# Fitting a Minibinder to a Strand, Loop and Helix

A methionine, with its long and flexible nonpolar side chain, marked the point where a loop turned into a helix near the target's C-terminus. This loop and helix, together with the preceding strand, formed most of the site for a 67-residue minibinder. The target was a nuclear transport factor 2 family protein from Amycolatopsis.

Target sequence: MSAESARWAIQDLIMTYAARIDAGDLAGVGELFREGTLHSGGGRSGREAVENWFRDILIIHPDGTPRTRHVTTNVRIAPGEDTASAHSYFTVFQAAEDFPLQPIAAGHYDDRFVRRGGEWLFAERTPVLQLTGDLTRHLRMDVVRAAGAGR

Starting binder: SSSFIDEQLRLIVINQAQHIARDLGSPEARQLLIRIINSDDDDEFIELVDEFADRFLEEFRRRRRRR

Predicted structure:
Amino acid sequence: MSAESARWAIQDLIMTYAARIDAGDLAGVGELFREGTLHSGGGRSGREAVENWFRDILIIHPDGTPRTRHVTTNVRIAPGEDTASAHSYFTVFQAAEDFPLQPIAAGHYDDRFVRRGGEWLFAERTPVLQLTGDLTRHLRMDVVRAAGAGR
Amino acid sequence: SSSFIDEQLRLIVINQAQHIARDLGSPEARQLLIRIINSDDDDEFIELVDEFADRFLEEFRRRRRRR
């Protein structure tokens, strides 16, 4: 596979993650990690673990979505032959009832990818939250119980 | 044992508690928030957050419904 083709496939994975979260398609987010690990609240490996983690931590609003826009920028991709890495910024915007459109979180992703059977997949994603606004309409407070329940 | 609550989770929970305590203007919520911020032990952290939620989350939600 060419470096250009790998770069496009990896960019599509990165954009799809954000789009699926914002749509409330948590099963679809889990699918992106069917052979990988999301390092959020500890390691979550595989489709079901990632989906369940997001169901545990996200506030889903009446329209079936988290009412967010995950905006990914400053994307740098270093493709290899069968592995790749990426670093990017995220900014999360949210609007909800009595909560005007505003940024609620910013940070970066450290990503690793693997090519399996000609297909690029997430191997690891590590979100690093750096700047916070008001997260009270986005993330559930009992997330720490969810992190501890698997012990 | 090793920590099972990473720093990102602690940051998220502390952010929530900070906003709730500020909105309520409650000295009791602020005092519990300080204990949450300073907790080094994961089990203690979970217990303190559970107490914070039990005591203050319903009032926070009620106030926001009136706005």

All structures and outcomes came from computational prediction, and none was measured in a laboratory. Each variant was compared with its parent, the best design up to that point. Replacements were always in the binder, and residues numbered above 67 always belong to the target.

## Around the target's helix

The first variant combined Ser3 to Tyr, Leu9 to Thr, Ile46 to Val and Ala53 to Lys. Predicted affinity increased, and it became the parent. Tyr3, in the binder's opening loop, hydrogen-bonded to target Arg145, whereas serine had made no lasting contact. In helix 1, Thr9 gave up the target's Gly41 and Trp53, kept Val143 and gained Ala147. In helix 3, Val46 settled against Val144 and Arg145, while Lys53 lay against Met141 and formed a salt bridge with Asp142. Any of the four could have contributed.

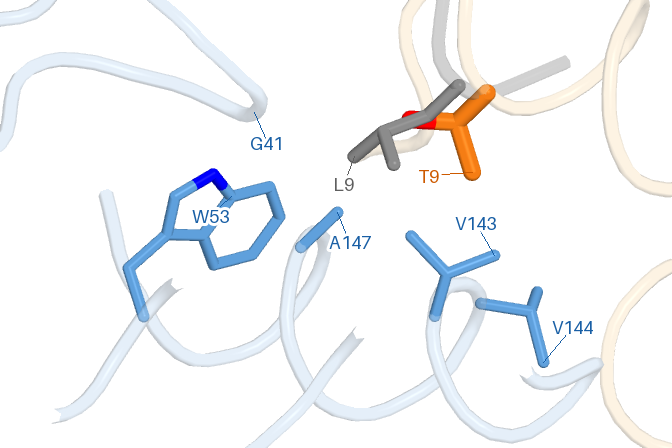
Leu9 to Thr near target Gly41, Trp53, Val143 and Ala147, with the old side chain gray, the new one orange and target residues blue. Here and below, any dashes link polar atoms that lie close in one sampled model; some don't hold up in repeat predictions, and the text doesn't count them.

With Ser2 to Lys, Phe4 to Tyr, Phe52 to Met and Phe60 to Tyr, the modelled interface deteriorated, so the parent stayed. Hydrogen bonds appeared to target Gly150 and Thr136, but Met52 only grazed Met141, where the phenyl ring had rested. That loss, with others elsewhere, may have outweighed the gains.

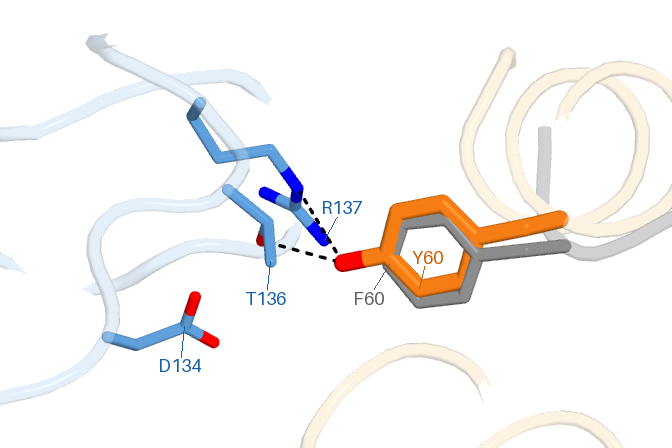
Phe60 to Tyr beside target Asp134, Thr136 and Arg137.

Ala17 to Val with Val46 to Glu was predicted to diminish binding greatly and was discarded. No reliable binding arrangement emerged. Glutamate may have been too polar beside target Val144, despite the nearby Arg145, or the branched Val17 may have crowded Met141.

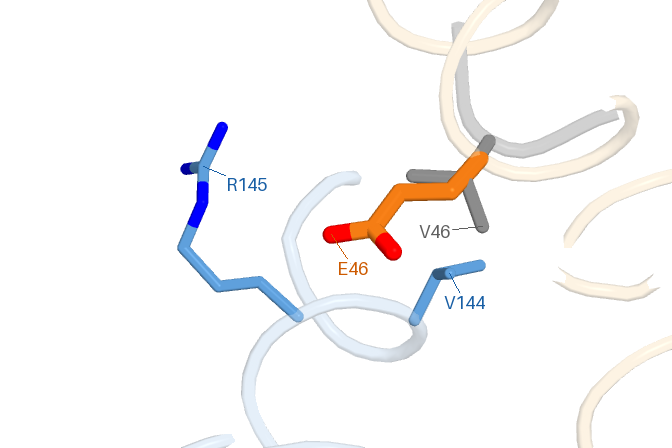
Val46 to Glu beside target Val144 and Arg145.

Phe4 to Tyr alone left predicted affinity about the same and was not kept. The ring exchanged glancing contacts with target Ala147 and Gly148 for packing against Arg151. This replacement was therefore unlikely to explain the earlier decline by itself.

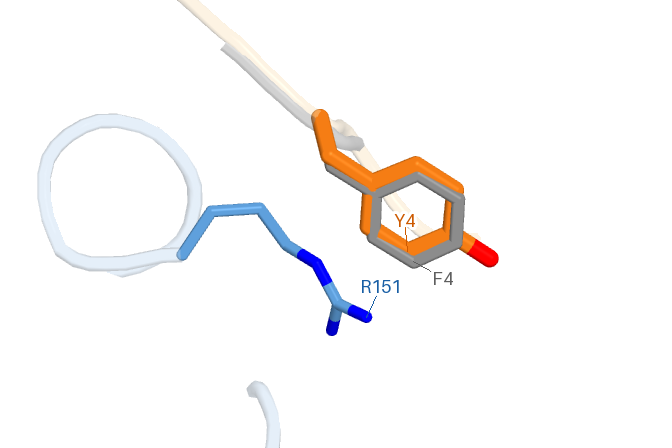
Phe4 to Tyr beside target Arg151.

## The target's loop and its junction with the helix

Asn15 to Ser, His19 to Asn, Gln31 to Ala and Asp50 to Ala together decreased predicted affinity sharply and were dropped. The binder could not be placed with confidence. In the parent, Asn15 had hydrogen-bonded to target Thr132 and the backbone of Gly133 and Leu135, His19 had touched Asp134, and Asp50 had paired with Arg145. Smaller side chains probably could not maintain these links.

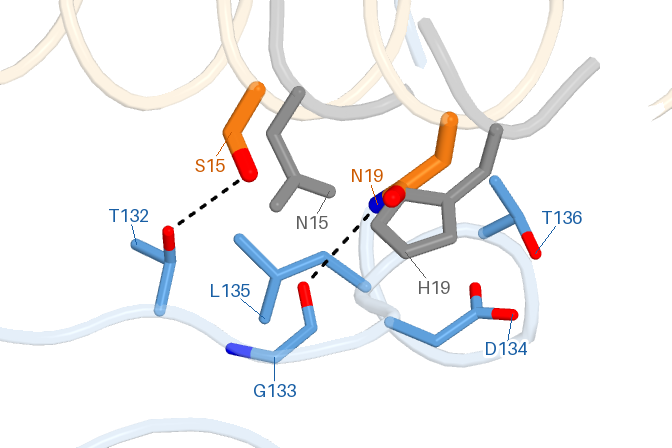
Asn15 to Ser and His19 to Asn along target Thr132 through Thr136.

After Phe45 to Tyr, the modelled interface deteriorated severely, and phenylalanine was retained. Its ring, in helix 3, had packed against target Val144. The added hydroxyl may have lacked room or a polar partner there, although the variant's structure was too uncertain to show this.

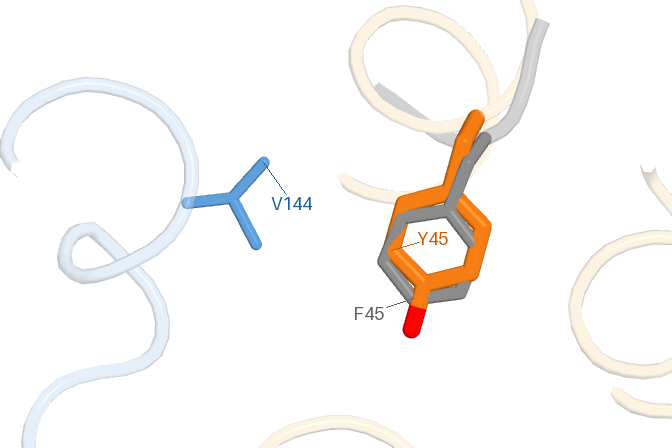
Phe45 to Tyr beside target Val144.

Gln16 to Leu was predicted to boost binding greatly, giving a new parent. This helix 1 position kept its contacts with target Leu135, Thr136 and Met141 but lost those with Leu139, including a hydrogen bond to the backbone. The largely nonpolar surroundings probably suited leucine better, since burying an amide strips away water at a cost that a hydrogen bond may not repay.

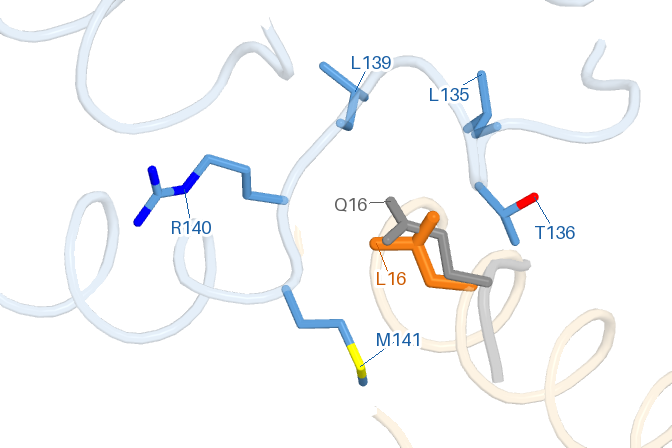
Gln16 to Leu among target Leu135, Thr136, Leu139 and Met141.

Predicted affinity decreased with His19 to Ser, which was not adopted. One helical turn beyond Leu16, histidine had rested on target Asp134 and Thr136. Serine scarcely reached either, suggesting that this position needed some bulk to meet the loop.

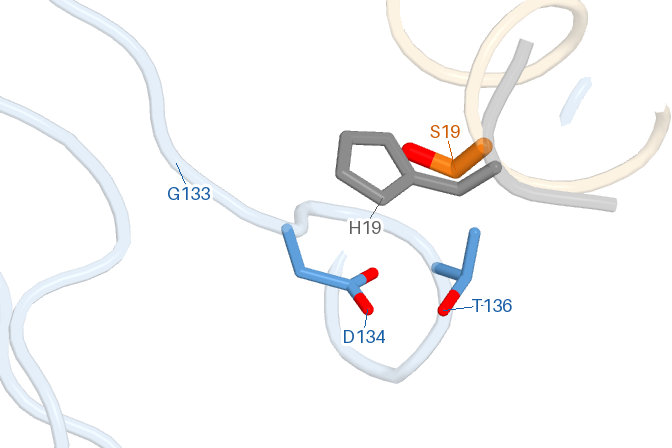
His19 to Ser near target Gly133, Asp134 and Thr136.

Asp50 to Glu with Phe60 to Tyr left the modelled interface about as good as before, and the parent stood. Glu50 preserved the salt bridge with target Arg145, although binder Tyr3 and Val46 stopped packing against that arginine. Tyr60 traded packing for a hydrogen bond at Thr136. These exchanges apparently balanced or mattered little.

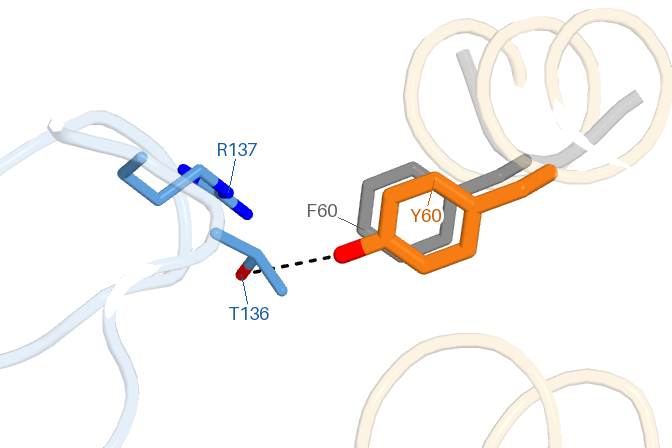
Phe60 to Tyr beside target Thr136 and Arg137.

## The target's strand and the binder's ends

A variant carrying Gln8 to Met, Val13 to Tyr, Leu16 to Gly and His19 to Tyr showed a large decrease in predicted affinity and was set aside. It yielded no dependable complex. Methionine could not reproduce glutamine's hydrogen bonds to the backbone of target Pro127 and Leu129, glycine removed the leucine side chain, and Tyr13 may have crowded Val144. These possible causes could not be separated.

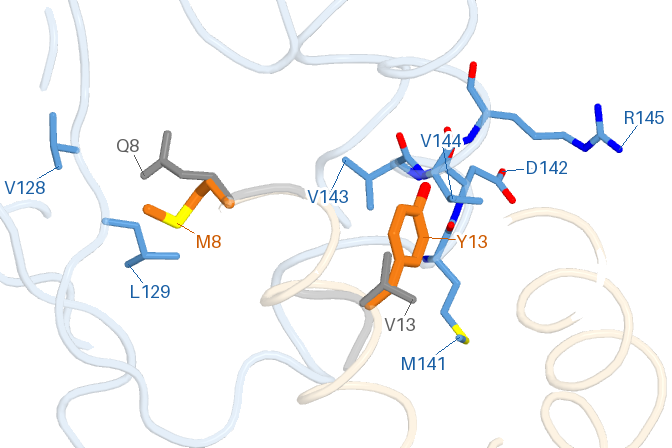
Val13 to Tyr and Gln8 to Met, laid onto the parent's pose, near target Val128, Leu129 and Met141 through Arg145.

Ile5 to Val and Arg67 to Ser made little difference to predicted affinity, and neither was carried forward. Valine still met target Val144, while the terminal serine hydrogen-bonded to Asp98, against which arginine had packed. Both positions kept their partners, which may explain the tolerance.

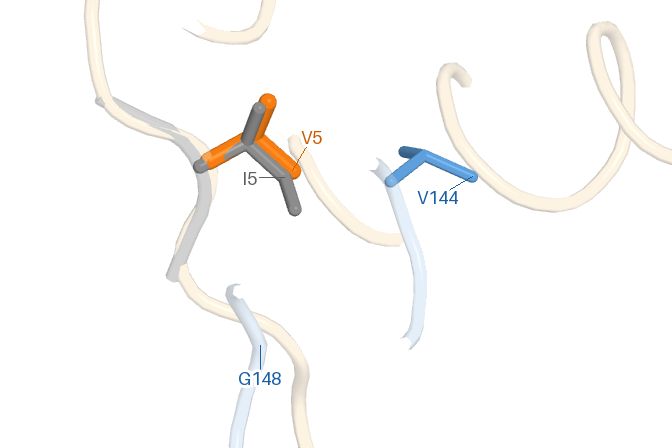
Ile5 to Val near target Val144 and Gly148.

With Ser2 to Arg, Gln8 to Asn and Phe60 to Tyr, the modelled interface improved, and this variant became the parent. The shorter amide of Asn8 kept the hydrogen bonds to the backbone of target Pro127 and Leu129, while its packing shifted from Val128 to Leu129. Arg2 and Tyr60 only brushed the target. Elsewhere, binder Asp6 bonded to the backbone of target Gly41, and binder Val49 met Met141. A small repositioning may have helped, but no single replacement could be credited.

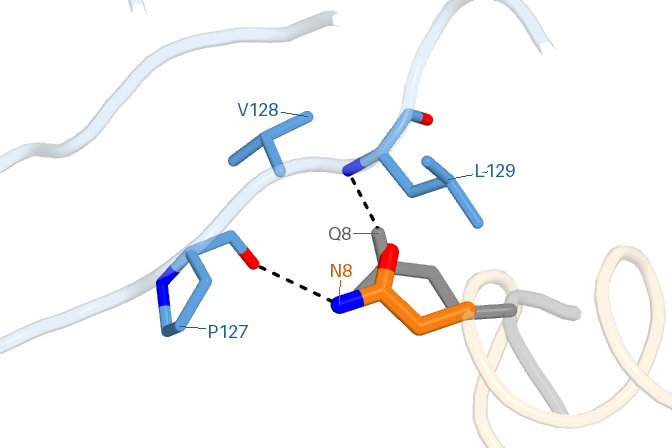
Gln8 to Asn beside target Pro127, Val128 and Leu129.

## The contact faces of binder helices 1 and 3

Asn15 to Arg, Phe45 to Gln, Asp50 to Glu and Arg64 to Tyr were jointly predicted to diminish binding greatly, so the parent remained. Arg15 preserved much of asparagine's bonding but lost the hydrogen bond to target Leu135. The other three positions lost contact with Val144, Arg145 and Arg137, respectively, suggesting a loosened helix 3. Glu50 had been tolerated earlier and seemed a less likely cause.

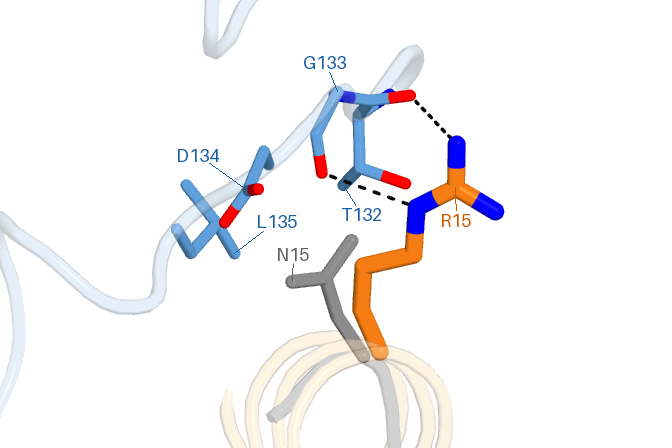
Asn15 to Arg along target Thr132 through Leu135.

Pairing Leu16 to Lys with Arg64 to Gln decreased predicted affinity steeply, and both were rejected. Lysine hydrogen-bonded to the backbone of target Thr136 and Leu139, but it left Leu135 and brought a charge into largely nonpolar surroundings, probably at considerable cost. Gln64 removed a possible repulsion with Arg137, along with the packing there.

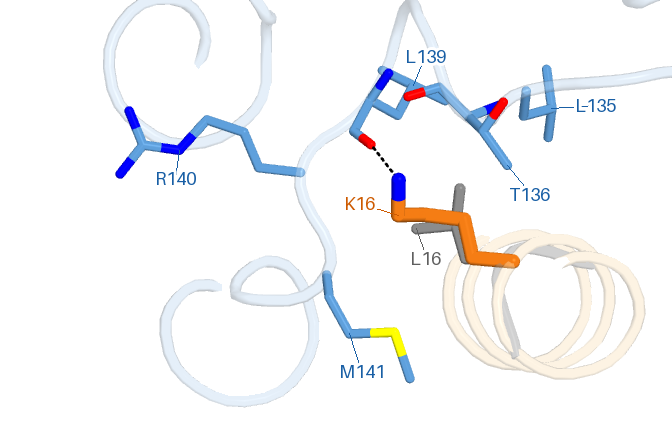
Leu16 to Lys among target Leu135, Thr136, Leu139, Arg140 and Met141.

When Leu16 to Phe, Phe45 to Ile, Val49 to Ala and Phe52 to Asp were combined, the modelled interface deteriorated drastically, and the parent was kept. The binder's position became uncertain. All four original residues had touched target Met141 or Val144, so altering their size, shape or charge probably disrupted a shared hydrophobic patch.

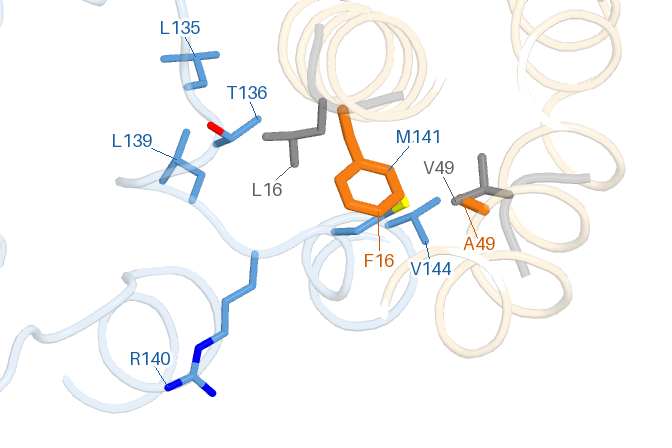
Leu16 to Phe and Val49 to Ala, laid onto the parent's pose, near target Leu135, Met141 and Val144.

Val13 to Gly with Gln18 to Arg increased predicted affinity, and both were kept. Their own contacts did not explain this, since position 13 only skimmed the target and position 18 had no stable partner before or after. The effect may have been indirect: binder Tyr3 gained packing against Arg145 and Ala149, and Phe4 formed a backbone hydrogen bond with Gly148, although binder Asp6, Thr9 and Ile12 lost contacts.

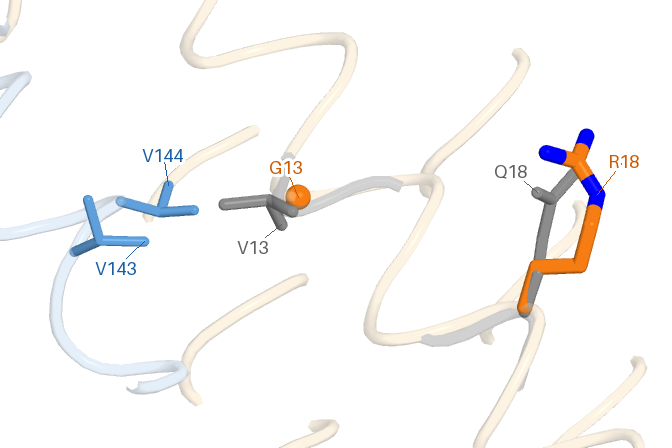
Val13 to Gly and Gln18 to Arg, with target Val143 and Val144.

## The interface as a whole

That variant was the best overall, with predicted affinity far above that of the starting binder. It carried the new residues Arg2, Tyr3, Asn8, Thr9, Gly13, Leu16, Arg18, Val46, Lys53 and Tyr60.

Final binder: SRYFIDENTRLIGINLARHIARDLGSPEARQLLIRIINSDDDDEFVELVDEFKDRFLEEYRRRRRRR

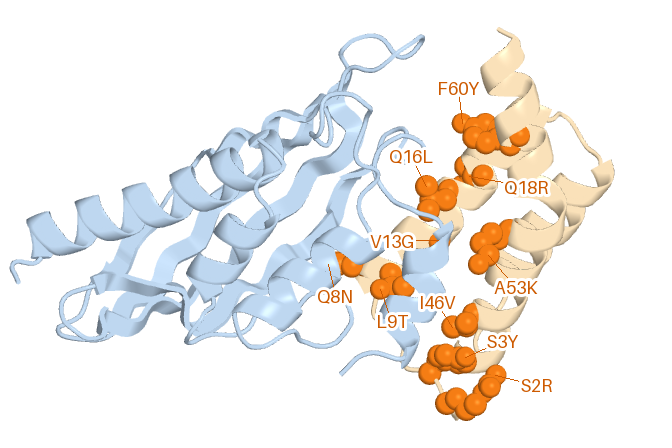
The final complex, with the target pale blue, the binder pale orange and side chains that differ from the start as orange spheres.

The predictions favored a hydrophobic centre around target Leu135, Met141 and Val144. Single replacements gave the clearest evidence, supporting leucine over glutamine at binder position 16, phenylalanine over tyrosine at 45, and histidine over the smaller serine at 19, beside the loop. Binder Ile12, Val49 and Phe52 added nonpolar packing, though none was tested alone.

Around this centre, the favored designs used amides at binder positions 8 and 15 to hydrogen-bond with the target's backbone, Tyr3 and an acid at 50 to engage Arg145, and Lys53 to pair with Asp142. These preferences were less certain because they rested on contacts and combined replacements.

The predictions argued against adding charge or polarity to the centre, greatly resizing its side chains, or shortening those that reached the target's loop. Extra hydrogen bonds did not by themselves ensure higher predicted affinity, especially when nonpolar packing was lost in exchange.